Side-chain edits in a minibinder against an exoribonuclease phosphorolytic domain-containing protein

A tyrosine at the start of an accessible strand marked one end of the site on the target, an exoribonuclease phosphorolytic domain-containing protein. The site also included a helix bearing aliphatic side chains and a sheet face bordered by acidic residues.

Target sequence: MYNFPDYNITAAISLGIKHGDLLLDLNYAEDSTVDVDFNIVMNENMEFIEIQGTAEGDTFKKSQLVELLDLAEKGILDVINIQKKVLNL

Starting sequence of the 90-residue binder: GLDDVRVSGDVDEELAEEIVDVVRRRFGDRVIMEITFVEEGGRRLAIASLIDRDSRRRLFFSVNKNDFRRFQPTIDRRLDAFLSEIDRRR

This is the structural model for those sequences.
Amino acid sequence: MYNFPDYNITAAISLGIKHGDLLLDLNYAEDSTVDVDFNIVMNENMEFIEIQGTAEGDTFKKSQLVELLDLAEKGILDVINIQKKVLNL
Amino acid sequence: GLDDVRVSGDVDEELAEEIVDVVRRRFGDRVIMEITFVEEGGRRLAIASLIDRDSRRRLFFSVNKNDFRRFQPTIDRRLDAFLSEIDRRR
Repeated sequence: MYNFPDYNITAAISLGIKHGDLLLDLNYAEDSTVDVDFNIVMNENMEFIEIQGTAEGDTFKKSQLVELLDLAEKGILDVINIQKKVLNL
Repeated sequence: GLDDVRVSGDVDEELAEEIVDVVRRRFGDRVIMEITFVEEGGRRLAIASLIDRDSRRRLFFSVNKNDFRRFQPTIDRRLDAFLSEIDRRR
């Protein structure tokens, strides 16, 4: 068996809540106006590395966090697949 | 500078310089670095590939072009974790 280097693939994505709506892939303008601001980091095994969230305006409920994490997984999976394609993995 | 760094795709030189600076502050010449710029699925990404010259371990991470400043602390933490990993294996 040939020696392949170990590797780690990580992806980070920004999300938010604005007036109860979940937003994925915040741009700079959205980032400054959301009620709740989240950064999520996961690895290629879809395990969480970082969950960072801050209520900027209104607070959020557990149910909103769960929905946000589900959305984040979908976004991160897309980004990891792009990385694998580019890196020929 | 971008000397000794392979940069490809729809290159954003300013972002590439920022990524290189963050990596070089921690690793100097210890790692081989490549950066590929890609636009897919409505996302504009810089994909960084770091290979430790000694251990040959690899770290891949992505940065959305619009999010670099927002995610710089996260990138720092991932780089610190990688540095710790390759130091343990020396």

All structures and effects on binding were computed, not measured, and may be mistaken.

In the starting model, the binder's fourth strand paired with the target backbone from D6 to T10. Its second and third strands covered the target helix from D78 to L87, and its second helix lay across the target sheet. Each variant was built on the running best, initially this design.

The binder edits V38Y and F71V together lowered predicted affinity. Binder Y38 reached target I82 as well as V86, but V71 only grazed target A12 and N39, where the phenylalanine had covered A12, I13, S14 and N39. The lost coverage of the sheet may have outweighed the gain on the helix.

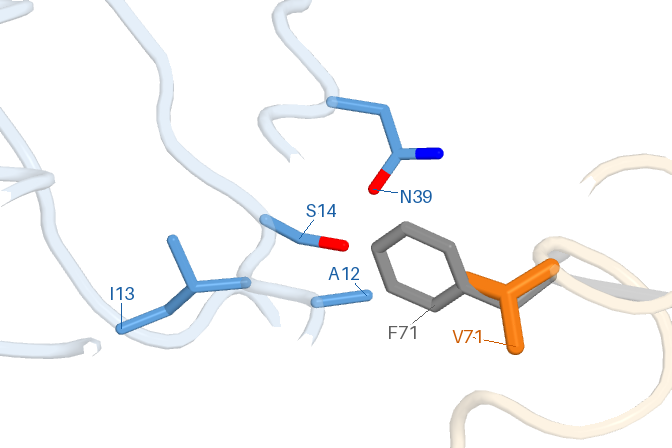
Binder edit F71V, with the old side chain in gray, the new one in orange and target A12, I13, S14 and N39 in blue. Only one of the repeated predictions is pictured each time, with dashes for its possible hydrogen bonds; the description keeps to bonds found in a majority of the models.

A variant with L45I and R78F was strongly disfavored by the calculation. Binder L45 had rested on target I82, while R78 had lain against target I49 and formed a salt bridge with E50. The variant could not be placed reliably, so the effects of altered branching and lost charge remained unresolved.

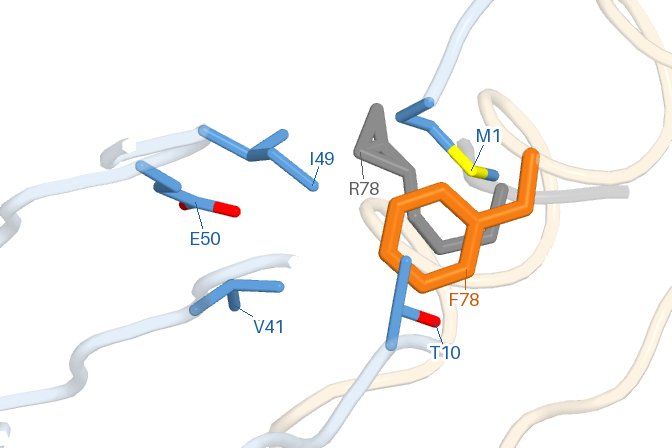
Binder edit R78F beside target T10, V41, I49 and E50.

D67Q left predicted affinity essentially unchanged and was not kept. The binder's aspartate had hydrogen-bonded to target S14, whereas the longer glutamine lay against target A12 and bonded to its backbone. One polar contact apparently substituted for another.

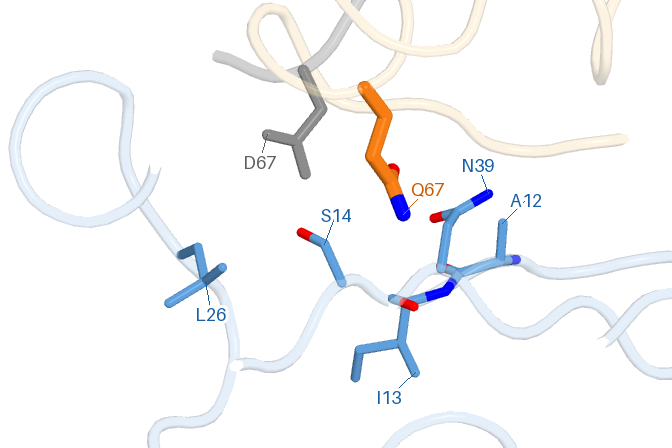
Binder edit D67Q near target A12, I13 and S14.

With L45W, S62V and R77H, the binder was predicted to bind far more weakly. The original residues had met target I82, Q83 and E50, respectively, the last through a salt bridge. Added bulk against the target helix was a plausible cause, but no dependable arrangement of the complex emerged to confirm it.

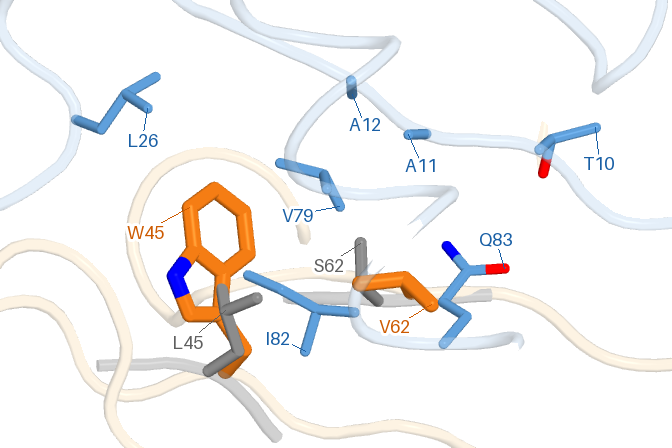
Binder edits S62V and L45W with target T10, V79, I82 and Q83.

L45Q alone was expected to reduce affinity greatly. Leucine had supplied a hydrophobic partner for target I82, and with glutamine the binding mode became uncertain. This isolated edit suggested that a polar amide was poorly suited to the aliphatic face of the target helix.

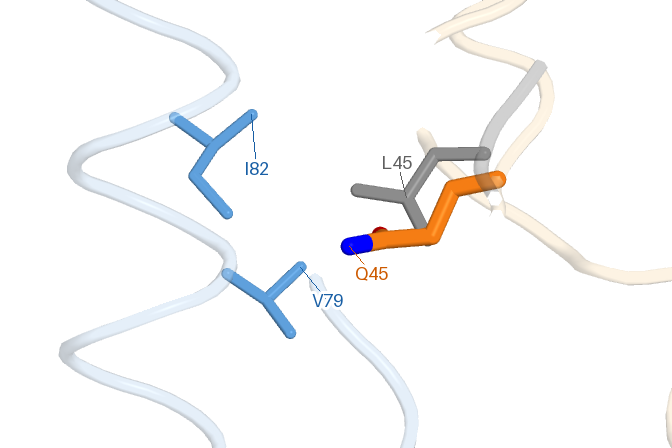
Binder edit L45Q opposite target V79 and I82.

N64Q was favored by the calculation and entered the running best. Binder N64 had made no persistent target contact, whereas Q64 hydrogen-bonded to target D25, probably because the extra methylene brought its amide within reach. Binder L45 also gained contact with target V79, although binder D67 lost its bond to target S14.

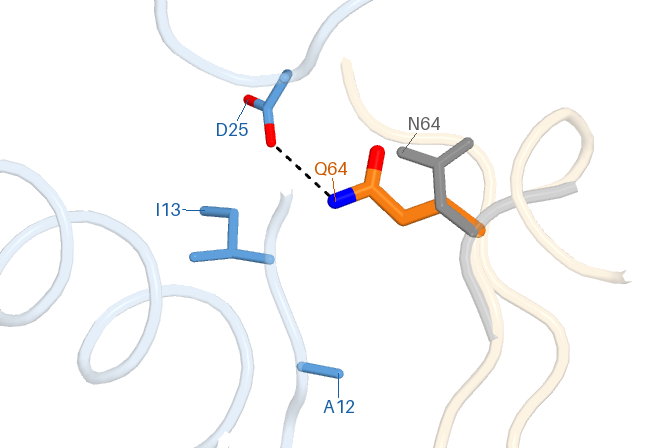
Binder edit N64Q with target A12, I13 and D25.

Combining K65A, F71Y and T74I gave lower predicted affinity. Binder position 65 had no lasting target contact in either form. Y71 retained only target A12 among the phenylalanine's partners, and I74 lay against target A12, N39 and V41 but gave up the threonine's hydrogen bond to E50. Either the poorer ring contact or the missing hydroxyl at 74 could have been responsible.

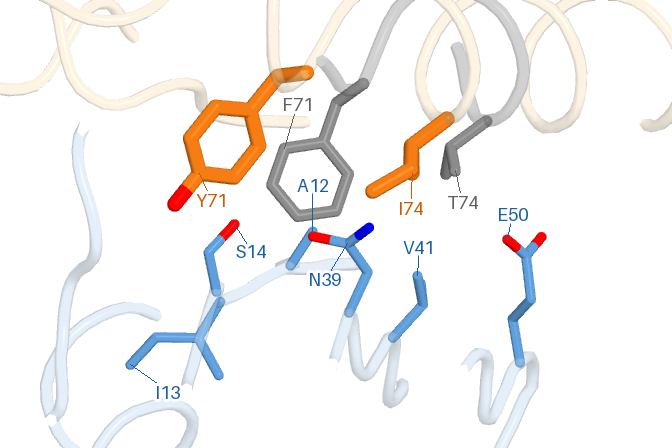
Binder edits F71Y and T74I over target A12, N39, V41 and E50.

The pair R58M and R77N was disfavored by the calculation. Binder M58 preserved the backbone bonds to target D6 and N8 and the contact with Y7. N77 replaced a salt bridge to target E50 with a hydrogen bond, and binder R78 lost its bridge to E50 too, so weaker charge pairing was a possible explanation.

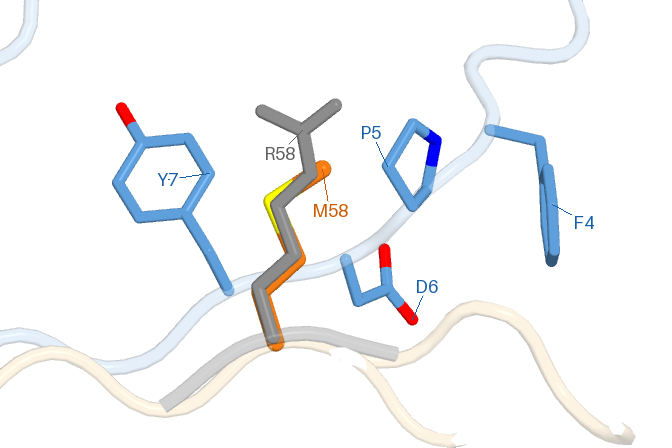
Binder edit R58M alongside target P5, D6 and Y7.

For R70S with R78S, predicted affinity was much lower. Binder R70 had formed salt bridges with target D31 and D37 and engaged S14, F38 and N39, whereas serine kept only a backbone hydrogen bond with N39. S78 no longer reached target I49 or E50. Short, neutral side chains seemed unable to serve this acidic surface, though neither edit was tested alone.

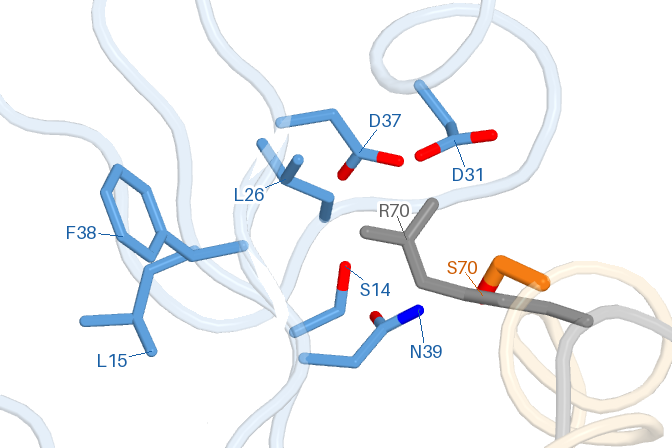
Binder edit R70S among target S14, D31, D37 and N39.

The variant carrying R43Q, L45K and E85R was predicted to bind much more weakly. Previously, binder R43 had paired with target D25 and D78, L45 had covered target V79 and I82, and E85 had bonded to target N8. No trustworthy pose was obtained, but removing a charge from an acidic patch and adding one to a hydrophobic patch were both likely costs.

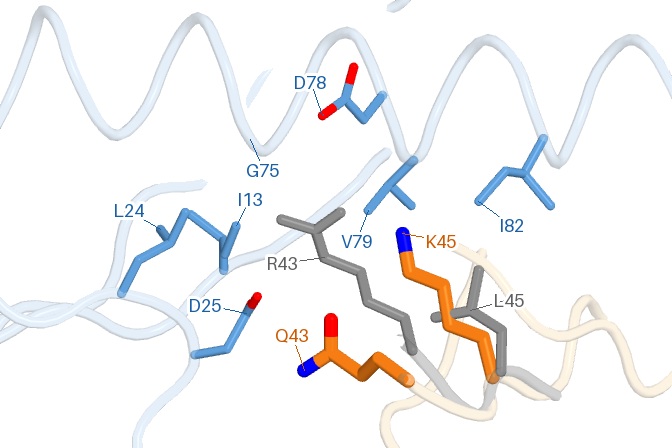
Binder edits R43Q and L45K, superimposed on the earlier design's pose, with target D25, D78, V79 and I82.

S49A, L59F and F60I were together expected to enhance affinity, and all were carried forward. Binder A49 settled against target L87, which serine had only brushed, while F59 made just glancing contact with target N8 and T10. I60 lost target L89 but retained Y7, I9, L87 and the strand pairing, which now extended to a backbone bond between binder S62 and target T10. A closer fit of the strands may have helped, even as binder R78 lost its salt bridge, but no single edit could be credited.

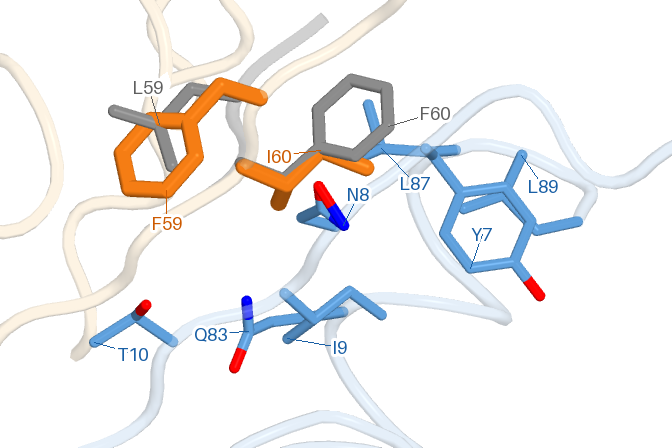
Binder edits F60I and L59F with target Y7, N8, I9, T10 and L87.

With T36I and S62G, predicted affinity was higher, and this variant became the running best. Binder I36 reached target L87 in addition to the threonine's partner, V86. G62 gave up the serine's contacts with target Q83 but paired through its backbone with A12 as well as T10. The gain could have come from wider hydrophobic coverage, longer strand pairing or both.

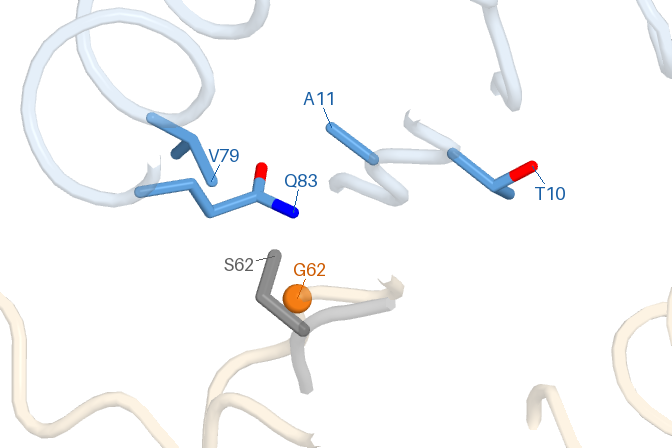
Binder edit S62G near target T10, A11, V79 and Q83.

The set E40L, R43K and R78V was heavily disfavored by the calculation. Binder L40 spread over target D78, V79 and I82 but forfeited the salt bridge to K85. K43 touched target D25 without reproducing the arginine's bridges to D25 and D78, and V78 kept target I49 while losing a hydrogen bond to T10. The new nonpolar contact apparently could not repay these polar losses.

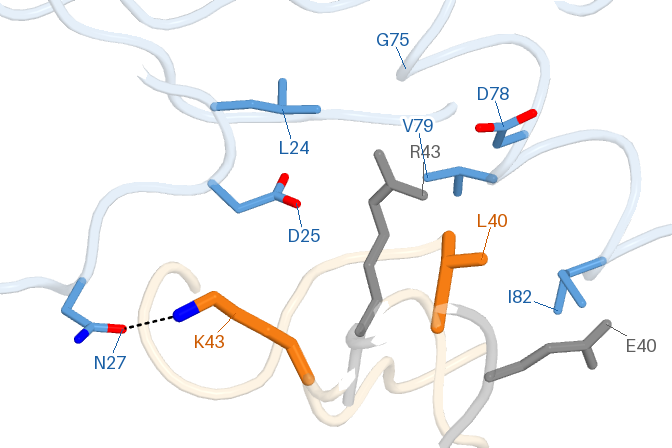
Binder edits R43K and E40L beside target D25, D78, V79 and I82.

R58Y, F61E and R78F produced a variant predicted to bind more weakly. Binder Y58 added target F4 but lost a salt bridge to D6. E61 hydrogen-bonded to target T10, which the phenylalanine had scarcely met, and F78 exchanged a bond to T10 for contact with target V41. Each edit made the binder more negative against an acidic site, which may have offset the added contacts.

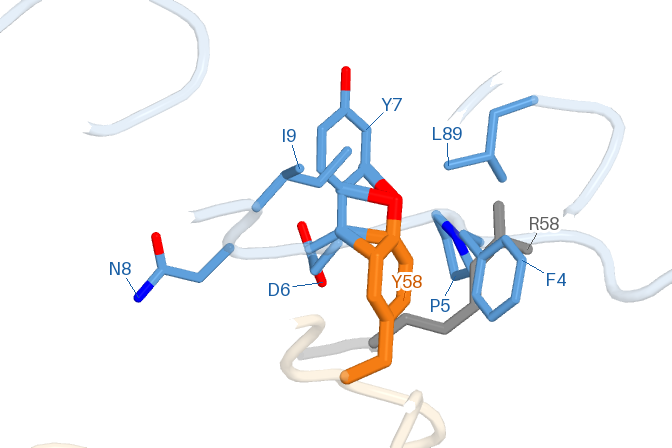
Binder edit R58Y with target F4, D6, Y7 and N8.

The single edit I47S was expected to reduce affinity. The binder's isoleucine had rested against target I82 and Q83, whereas serine offered only a hydrogen bond to Q83. Nonpolar bulk thus appeared more valuable here than a small polar group.

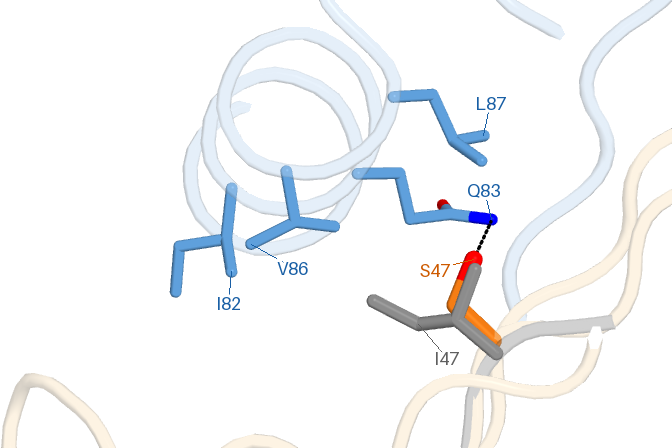
Binder edit I47S facing target I82, Q83, V86 and L87.

After A49F, F59D and F61Q, predicted affinity was lower. Binder F49 met only target L87, as alanine had, and position 61 remained marginal. D59 lost the ring's contact with target T10 and barely reached N8. That loss may have contributed, but the contacts gave no clear explanation.

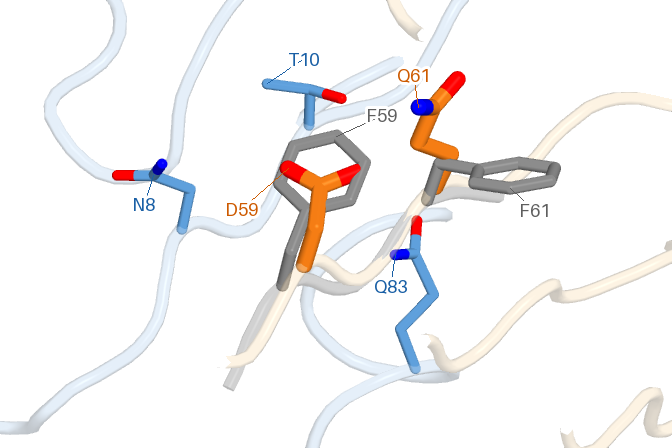
Binder edits F59D and F61Q near target N8, T10 and Q83.

R58S with I60F was predicted to bind about as tightly as the running best and was not adopted. Binder S58 kept the backbone pairing without the salt bridge to target D6, and F60 traded target Q83 for L89. The tolerance was consistent with this stretch relying largely on its backbone, although opposing effects could have cancelled.

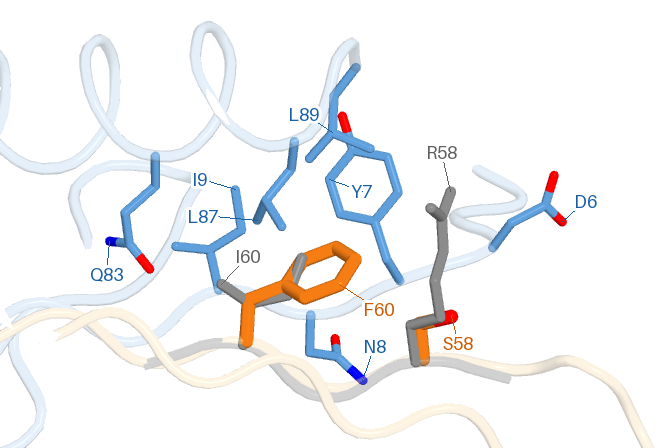
Binder edits I60F and R58S with target D6, Y7, I9, Q83 and L89.

E40Q and L45F were jointly disfavored by the calculation. Binder Q40 stayed on target I82 but lost the salt bridge to K85. F45 covered target V79 and I82 as leucine had, while binder Q64 lost its bond to target D25. The missing charge or a displacement by the larger ring could have accounted for the result.

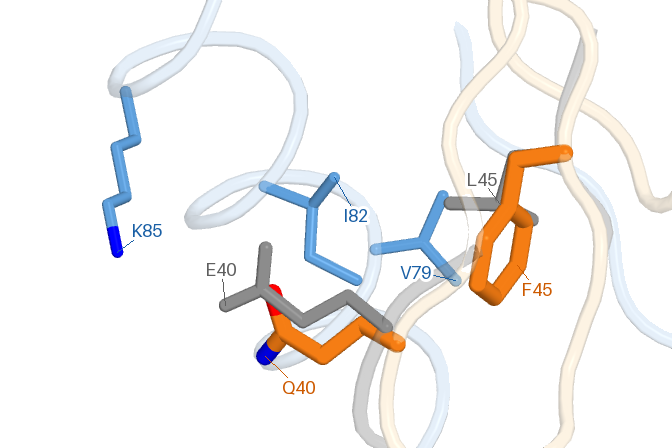
Binder edits L45F and E40Q against target V79, I82 and K85.

The best design overall carried T36I, S49A, L59F, F60I, S62G and N64Q. It had a confidently modelled interface and was predicted to bind far more tightly than the starting design.

Final sequence: GLDDVRVSGDVDEELAEEIVDVVRRRFGDRVIMEIIFVEEGGRRLAIAALIDRDSRRRFIFGVQKNDFRRFQPTIDRRLDAFLSEIDRRR

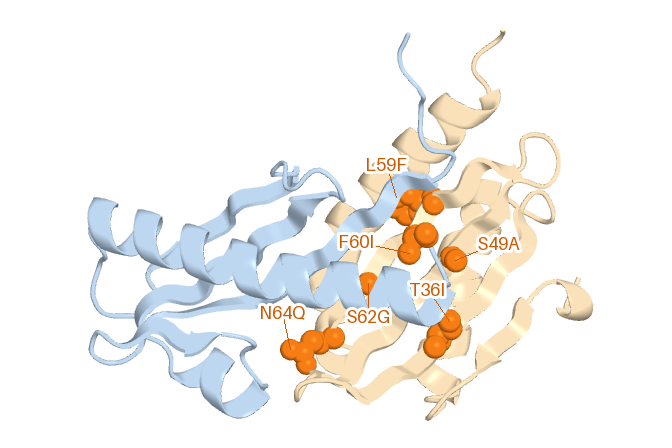
The whole final complex, with the target in pale blue, the binder in pale orange and side chains that differ from the start as orange spheres.

The predictions favored a binder strand paired with the target backbone from D6 to A12, with isoleucine or phenylalanine at binder position 60 and, in the best combination, F59 and G62. Against target V79, I82, V86 and L87, they favored aliphatic binder residues: I36, V38, L45, I47 and A49. Single edits argued against polar groups at 45 and 47, and every variant that replaced L45 was disfavored.

Around this core, the predictions favored glutamine at binder position 64 for target D25, arginine at 43 for target D25 and D78, arginine at 70 for target D31 and D37, and glutamate at 40 for target K85. Binder F71, T74 and R78 covered the target sheet with a ring, a hydroxyl and a long basic side chain. Shortening or neutralizing these charged residues, or replacing F71, emerged as changes to avoid, although that evidence came only from combined edits.